Swapping residues in a minibinder against cytochrome C

The target is cytochrome C from a hydrothermal vent metagenome.

Target sequence: MNRVTFKGRVLRSVMGCFLGFSMVTPVMASESADEREVIWVSADEKAVLLSEMRAFLEASQRILEGSLADDMEVIEEAARSVGMKMMRATPKELHKKLPSGFTALGPKAHRGFEAIADEASAMGDREMVLQHLAKLQKTCNSCHSIYRFEVK

Starting binder: QELSDDELRDLGFYLLSEVQDALDEVMDEDEENGGATEESEARKAELRAIIEAIHNIMKARFWN

Predicted complex (target, then binder):
Amino acid sequence: MNRVTFKGRVLRSVMGCFLGFSMVTPVMASESADEREVIWVSADEKAVLLSEMRAFLEASQRILEGSLADDMEVIEEAARSVGMKMMRATPKELHKKLPSGFTALGPKAHRGFEAIADEASAMGDREMVLQHLAKLQKTCNSCHSIYRFEVK
Amino acid sequence: QELSDDELRDLGFYLLSEVQDALDEVMDEDEENGGATEESEARKAELRAIIEAIHNIMKARFWN
């Protein structure tokens, strides 16, 4: 045996693999969730915006139900109710707070509903109504992917 | 002829929606082609600048 002696028997008995530090890292719950652009509004202004969003959702449901029933009168009424004239109800002070991208997407959304109403009142083609609704949903998703409202 | 404030505001909203349509068409073409080009990026920047300009005019006229 070509090895001489070694004497490290006692010194290496300590297993220092001890994670004695309790790593209580604070959970930054909101940090990773939402990177959308904040639009700061009053509570009353947020209520106006949410009311408009509920009207859009209800109109979209009625258009879908009208399409299933082939009922162009229901489709036209629902779509027209949330068309371009609805934008006139937006308070002046709220308009001041909207970024340019929002102010471009909003009219496009309302015009998308007008296009559905115009189709229902003219040719009344159910497939064309649904194609307009699908195109409109892309606009809805664009705005909802970019912006969020917070009360200030 | 001169337009009323309501007619000018409605025209401004219509123009914003038209420029947004043009911007979306460029973005749709980029997606279909598998990415943007230097030319399509320049076109999108131009359309966004037009949106900003119309928005600022409307803000100064109607929401000041």
């Amino acid at each position: 045996m070509n090895r001489v002696t070694f004497k490290g028997r006692v010194l290496r008995s300590v297993m220092g693999c001890f994670l004695g530090f309790s790593m209580v890292t604070p959970v930054m719950a909101s940090e990773s969730a939402d990177e959308r652009e904040v639009i700061w509004v009053s509570a009353d202004e947020k209520a106006v915006l949410l009311s408009e969003m509920r009207a859009f959702l209800e109109a979209s449901q009625r258009i879908l139900e009208g399409s299933l029933a082939d009922d162009m009168e229901v489709i036209e009424e629902a779509a027209r109710s949330v068309g371009m004239k609805m934008m006139r109800a937006t308070p002046k002070e709220l308009h001041k707070k909207l970024p340019s991208g929002f102010t471009a997407l909003g009219p496009k959304a309302h015009r998308g509903f007008e296009a559905i109403a115009d189709e229902a009142s003219a040719m009344g083609d159910r497939e064309m109504v649904l194609q307009h609704l699908a195109k409109l949903q892309k606009t809805c998703n664009s705005c909802h992917s970019i912006y969020r409202f917070e009360v200030k | 002829q001169e337009l009323s404030d309501d007619e000018l505001r409605d025209l401004g909203f219509y123009l914003l929606s038209e420029v947004q349509d043009a911007l979306d068409e460029v973005m749709d073409e980029d997606e279909e082609n598998g990415g943007a080009t230097e030319e399509s990026e320049a076109r999108k920047a131009e359309l966004r600048a037009i949106i900003e300009a119309i928005h600022n005019i409307m803000k100064a006229r109607f929401w000041n």

All structures and effects on binding described here are computed predictions, and none comes from a laboratory measurement.

Trial 1. Y14K/E18V is expected to weaken the complex greatly compared with the starting binder, which is the reference, meaning the best design so far. In the binder's first helix, Y14 grazes the target's R111 and E18 forms a salt bridge with it. The swaps remove that acidic partner and put a positive charge near the arginine, a plausible source of trouble. The variant has no reliable modelled pose, however, and neither swap can be blamed individually. Both are dropped.

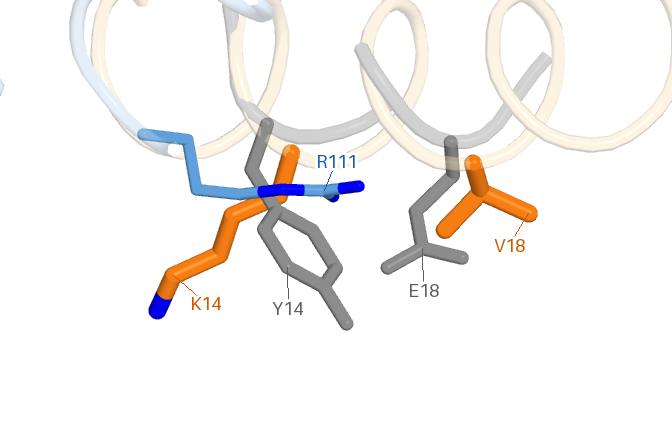
Y14K/E18V is overlaid on the reference pose near R111, with old side chains in gray, new ones in orange and target residues in blue. Only one of the repeated predictions is pictured each time, with dashes for its possible hydrogen bonds; the text follows the consensus of the predictions, so the two can differ.

Trial 2. In comparison to the reference, the binder carrying L16V shows a large loss of predicted affinity. L16, in the first helix, rests against the target's T103 and A104. The shorter valine keeps only A104, and the binder's W63 also loses touch with T103. Leucine's reach probably matters here, and valine's branching next to the backbone is also less suited to a helix. L16 stays.

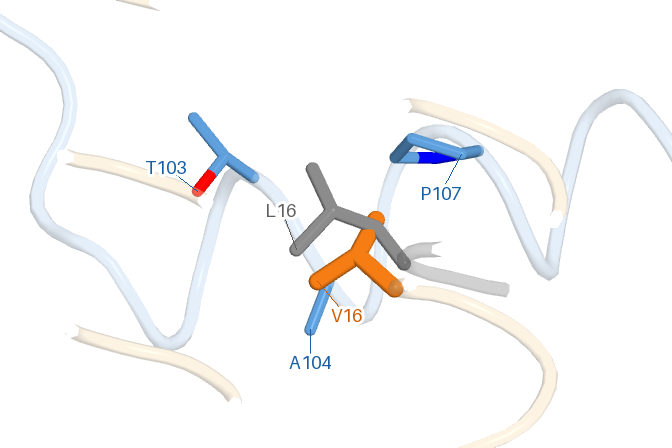
L16V is shown with target residues T103, A104 and P107.

Trial 3. If the binder undergoes F13W, its complex with the target is predicted to form more readily. F13, in the first helix, lies against the target's M87, H95 and P107. Tryptophan keeps these and extends to M84 and R88, while the binder's W63 picks up target K96. The larger ring seems to cover this patch more fully, as flexible methionines and the hydrocarbon stretch of an arginine make good neighbours for an aromatic face. The F13W design becomes the reference.

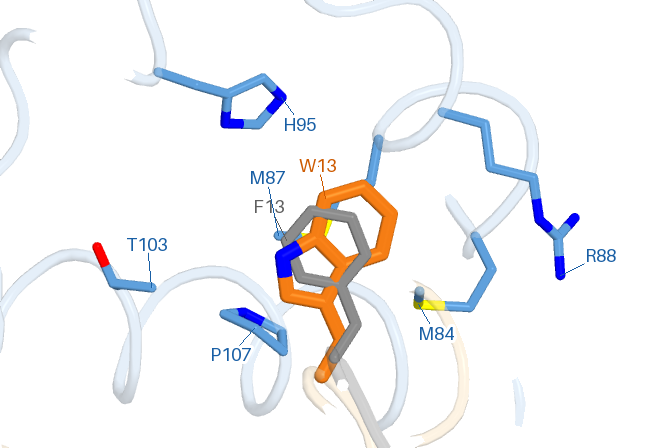
F13W is shown among target residues M84, M87, R88, H95, T103 and P107.

Trial 4. Put simply, L16F makes the binder stick much less tightly in the prediction. Leucine fits against the target's T103 and A104, but with phenylalanine no dependable pose emerges. A rigid ring may be too bulky so close to the target's helix. Taken with L16V, this suggests that the site selects for shape as well as hydrophobicity, so leucine is retained.

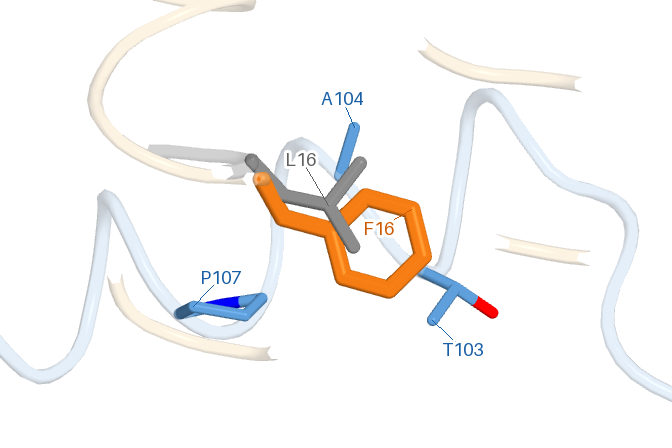
L16F is shown beside target residues T103, A104 and P107.

Trial 5. With F62Y, the modelled association with the target seems to deteriorate. Position 62, at the end of the binder's second helix, only brushes the target's K92 with either ring. The added hydroxyl gains no partner on the target, and farther away the binder's H55 loses contact with target P99. A small shift of the helix is possible, but the contacts give no clear explanation. The reference keeps F62.

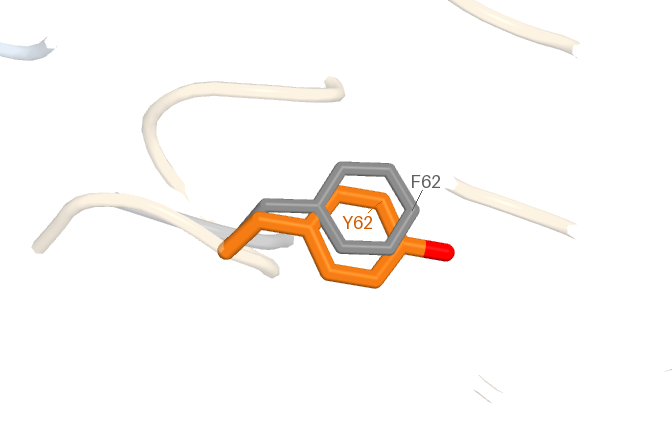
F62Y is shown, with no target residue close enough to be drawn.

Trial 6. E2T/D21T may render the binder far less potent at binding than the reference, according to the prediction. E2 sits in the binder's opening loop and has no stable target contact. D21, in the first helix, leans on the target's K108 and forms a salt bridge with it, which neutral threonine cannot do. It is tempting to blame that lost charge, but two things change at once and there is no trustworthy pose to inspect. The pair is set aside.

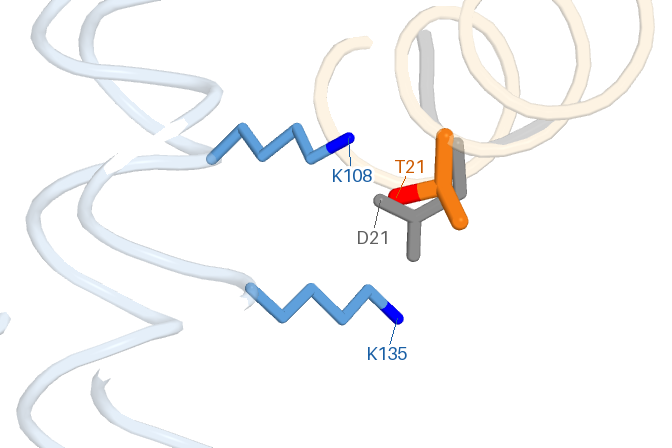
D21T is overlaid on the reference pose near target residues K108 and K135.

Trial 7. Note that I57E/F62Y is expected to weaken the complex. Position 57, in the binder's second helix, has no lasting target contact as either isoleucine or glutamate. Y62 again just skims the target's K92, and the binder's W63 loses target K96. Since F62Y is unfavorable by itself, it could account for the decline, and little can be concluded about I57E. The reference is unchanged.

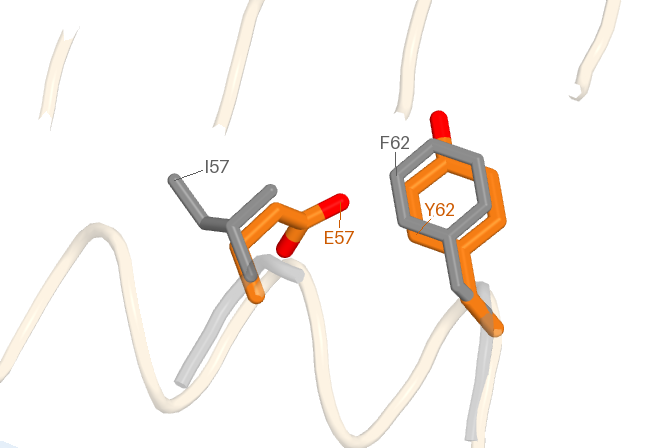
I57E/F62Y is shown, with no target residue near enough to appear.

Trial 8. Compared with the reference, the binder carrying D21T alone shows essentially no change in predicted affinity. Threonine gives up the salt bridge and makes only glancing contact with the target's K108, while the binder's E52 gains contact with target S100. The bridge thus looks dispensable, perhaps because the binder's D24 can also pair with K108. This points to E2T, or the combination, as the problem in trial 6. With no gain, D21T is not adopted here.

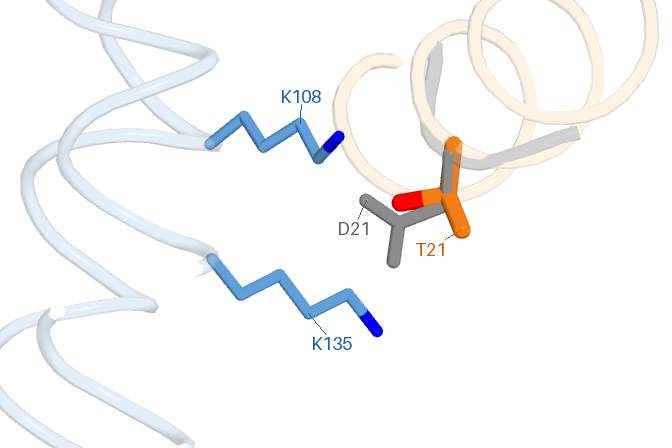
D21T is shown with target residues K108 and K135.

Trial 9. If the binder undergoes Q20E, the complex is predicted to form about as readily as before. Glutamine and glutamate have nearly the same shape, and at this first-helix position both lie against the target's A104, L105 and K108. The new charge makes no salt bridge with the lysine, so fit seems to count for more than charge. Elsewhere, binder W13, H55 and W63 lose target H95, P99 and K96 respectively, at no evident net cost. Q20 remains.

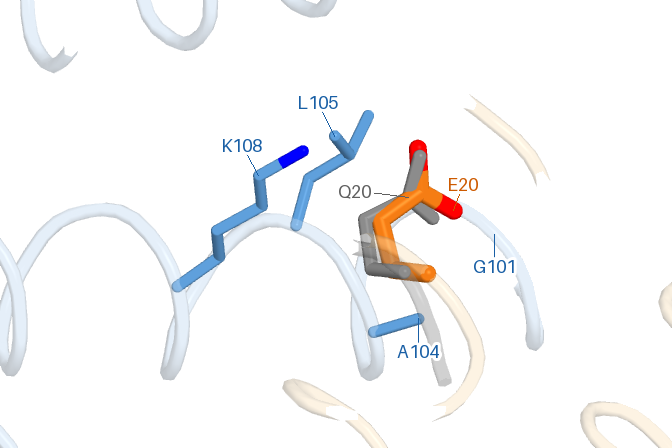
Q20E is shown with target residues G101, A104, L105 and K108.

Trial 10. In short, E31A/E39A makes the binder stick more tightly in the model. Position 31 is in the binder's first helix and 39 in its second, and neither holds a contact with the target before or after, so the interface does not explain the gain. Alanine favors helices, and removing glutamates may ease repulsion within this very acidic binder, but that is conjecture. The swaps are carried forward together in the new reference, with their separate contributions unknown.

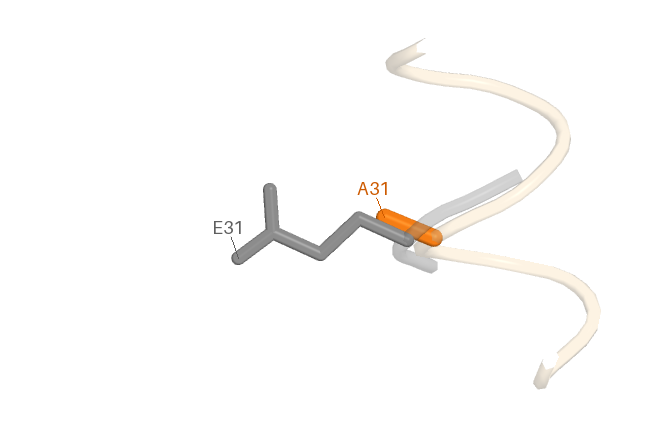
E31A is shown, with no target residue within drawing range.

Trial 11. With W13M/S17A, the predicted association deteriorates sharply. Methionine keeps the target's M87 and P107 but gives up M84 and R88. One turn along the binder's helix, alanine still touches target P107 and K108, but serine's hydrogen bond to R111 becomes a simple contact. Binder Y14 gains target M84, W63 gains T103, and D21 forms a salt bridge with R111, yet these do not compensate. Losing the broad ring is a likely cause given trial 3, though S17A may contribute. Neither swap is kept.

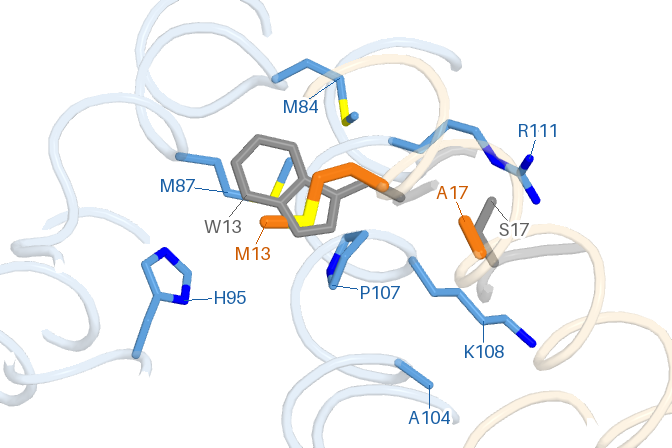
W13M/S17A is shown with target residues including M84, M87, P107, K108 and R111.

Trial 12. L16Y/Q20W may leave the binder far less potent in predicted binding than the reference. The original residues sit a turn apart and share the target's A104, with L16 also touching T103 and Q20 touching L105 and K108. With large aromatics at both positions, the model finds no convincing pose. Crowding against the target's helix would agree with L16F, although the effect of Q20W cannot be separated. The reference stands.

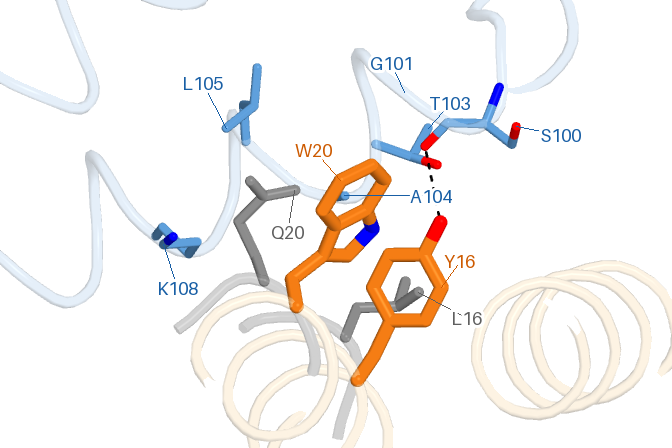
L16Y/Q20W is shown with target residues including T103, A104, L105 and K108.

Trial 13. D21T/I57E is expected to strengthen the complex. T21 again trades a salt bridge for a faint touch on the target's K108, E57 makes no steady target contact, and the binder's S17 loses its hydrogen bond to target R111. These contacts do not account for an improvement. D21T alone was neutral on an earlier reference, which hints at a role for I57E, but that swap is never tested by itself and the background has changed. Both enter the new reference.

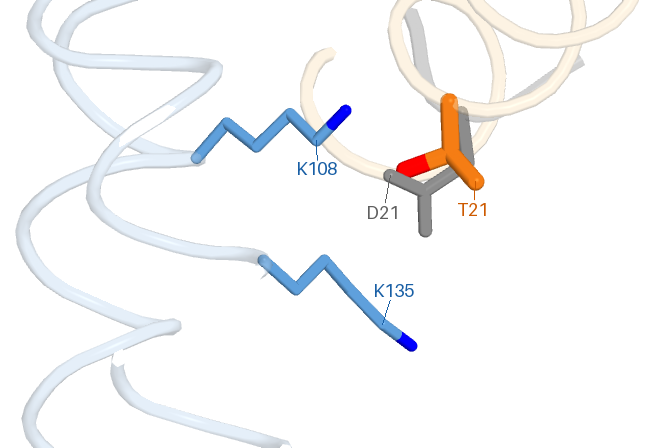
D21T is shown next to target residues K108 and K135.

Trial 14. Relative to the reference, the binder carrying K59T shows about the same predicted affinity. K59, in the second helix, lies along the target's K96 and donates a hydrogen bond to its backbone. The shorter threonine retains neither interaction. A hydrogen bond from a flexible lysine may add little, since water can supply similar bonds and holding the side chain still has a cost. The reference keeps K59.

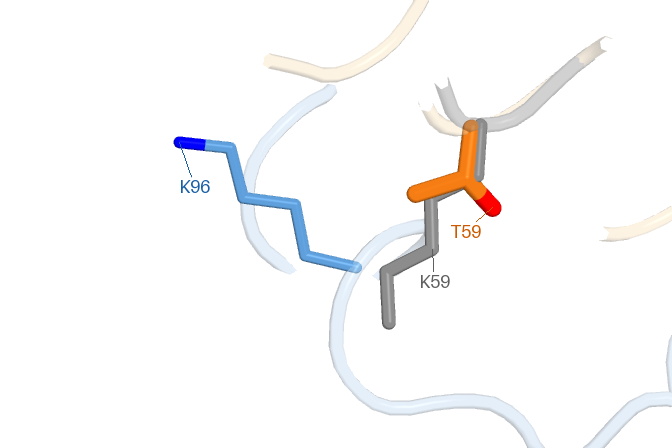
K59T is shown beside the target's K96.

Trial 15. If the binder undergoes W13Q/D24W, the complex is predicted to form far less readily, and no pose can be assigned with confidence. W13 covers the target's M84, M87, R88 and P107, while D24, farther along the first helix, forms a salt bridge with K108. The swaps put a polar side chain on a largely hydrophobic patch and replace the acid with a bulky neutral ring. Either mismatch could be responsible, and both swaps are discarded.

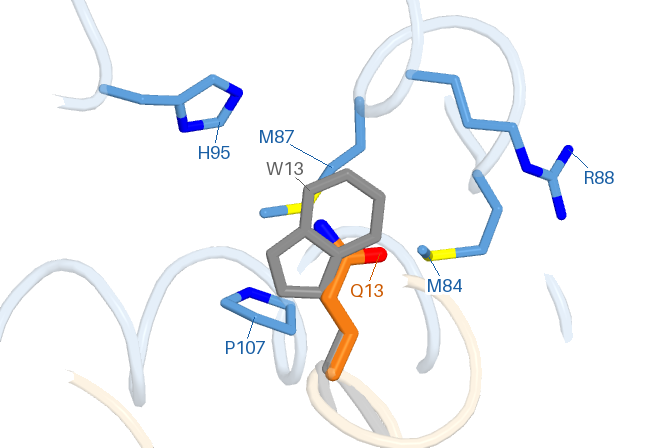
W13Q is overlaid on the reference pose among target residues M84, M87, R88, H95 and P107.

Trial 16. Put simply, L16F/H55F is predicted to make the binder stick much less tightly. In the reference, L16 touches the target's A104, and H55, in the second helix, sits against target S100 and T103 and hydrogen bonds to T103. The variant has no reliable pose. Phenylalanine cannot make histidine's hydrogen bond, but L16F was already very damaging alone, so this trial does not establish a need for H55. The reference is retained.

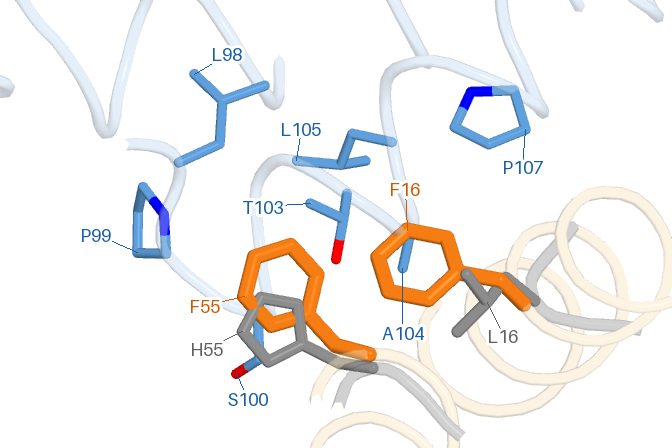
L16F/H55F is overlaid on the reference pose near target residues including P99, S100, T103 and A104.

The best design overall comes from trial 13 and carries F13W/D21T/E31A/E39A/I57E. It is predicted to bind far better than the starting binder, and its interface is modelled with confidence.

Final binder: QELSDDELRDLGWYLLSEVQTALDEVMDEDAENGGATEASEARKAELRAIIEAIHNEMKARFWN

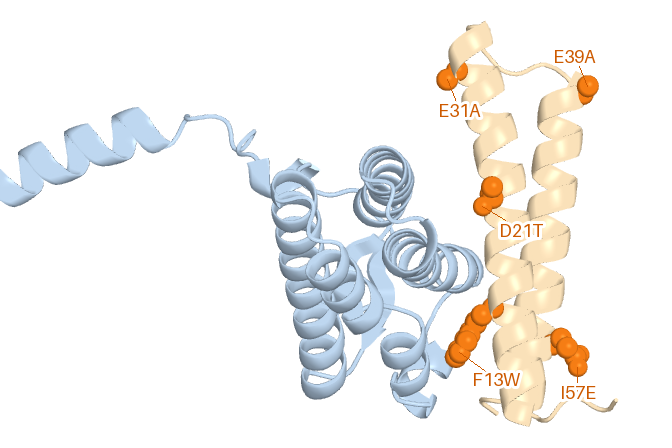
The whole final complex is shown with the target in pale blue, the binder in pale orange and the side chains that differ from the start as orange spheres.

For this target, the predictions favor a broad aromatic at binder position 13, with tryptophan covering target M84, M87, R88 and P107. They favor leucine at 16 against target A104, and a side chain shaped like glutamine or glutamate at 20 against A104, L105 and K108. Positions 13 and 16 have the clearest support from single swaps.

Around this core, the favored design pairs binder acids D10 and D24 with target R88 and K108, and rests Y14 on R111 and S17 on P107 and K108. From the second helix and tail, binder I51 meets target S100 and A104, E52 and H55 hydrogen bond to S100 and T103 respectively, and W63 lies on K92 and H95. None of these residues is tested alone, so their importance is less certain. The salt bridge at binder position 21 and the hydrogen bond at 59 appear optional, while the paired swaps that reach away from the interface, E31A/E39A and D21T/I57E, are worth keeping.

The predictions argue against valine or aromatics at binder position 16 and against tyrosine at 62. More tentatively, because the evidence comes from paired swaps, they discourage smaller or polar side chains at 13 and a more positive binder surface facing the target's R111.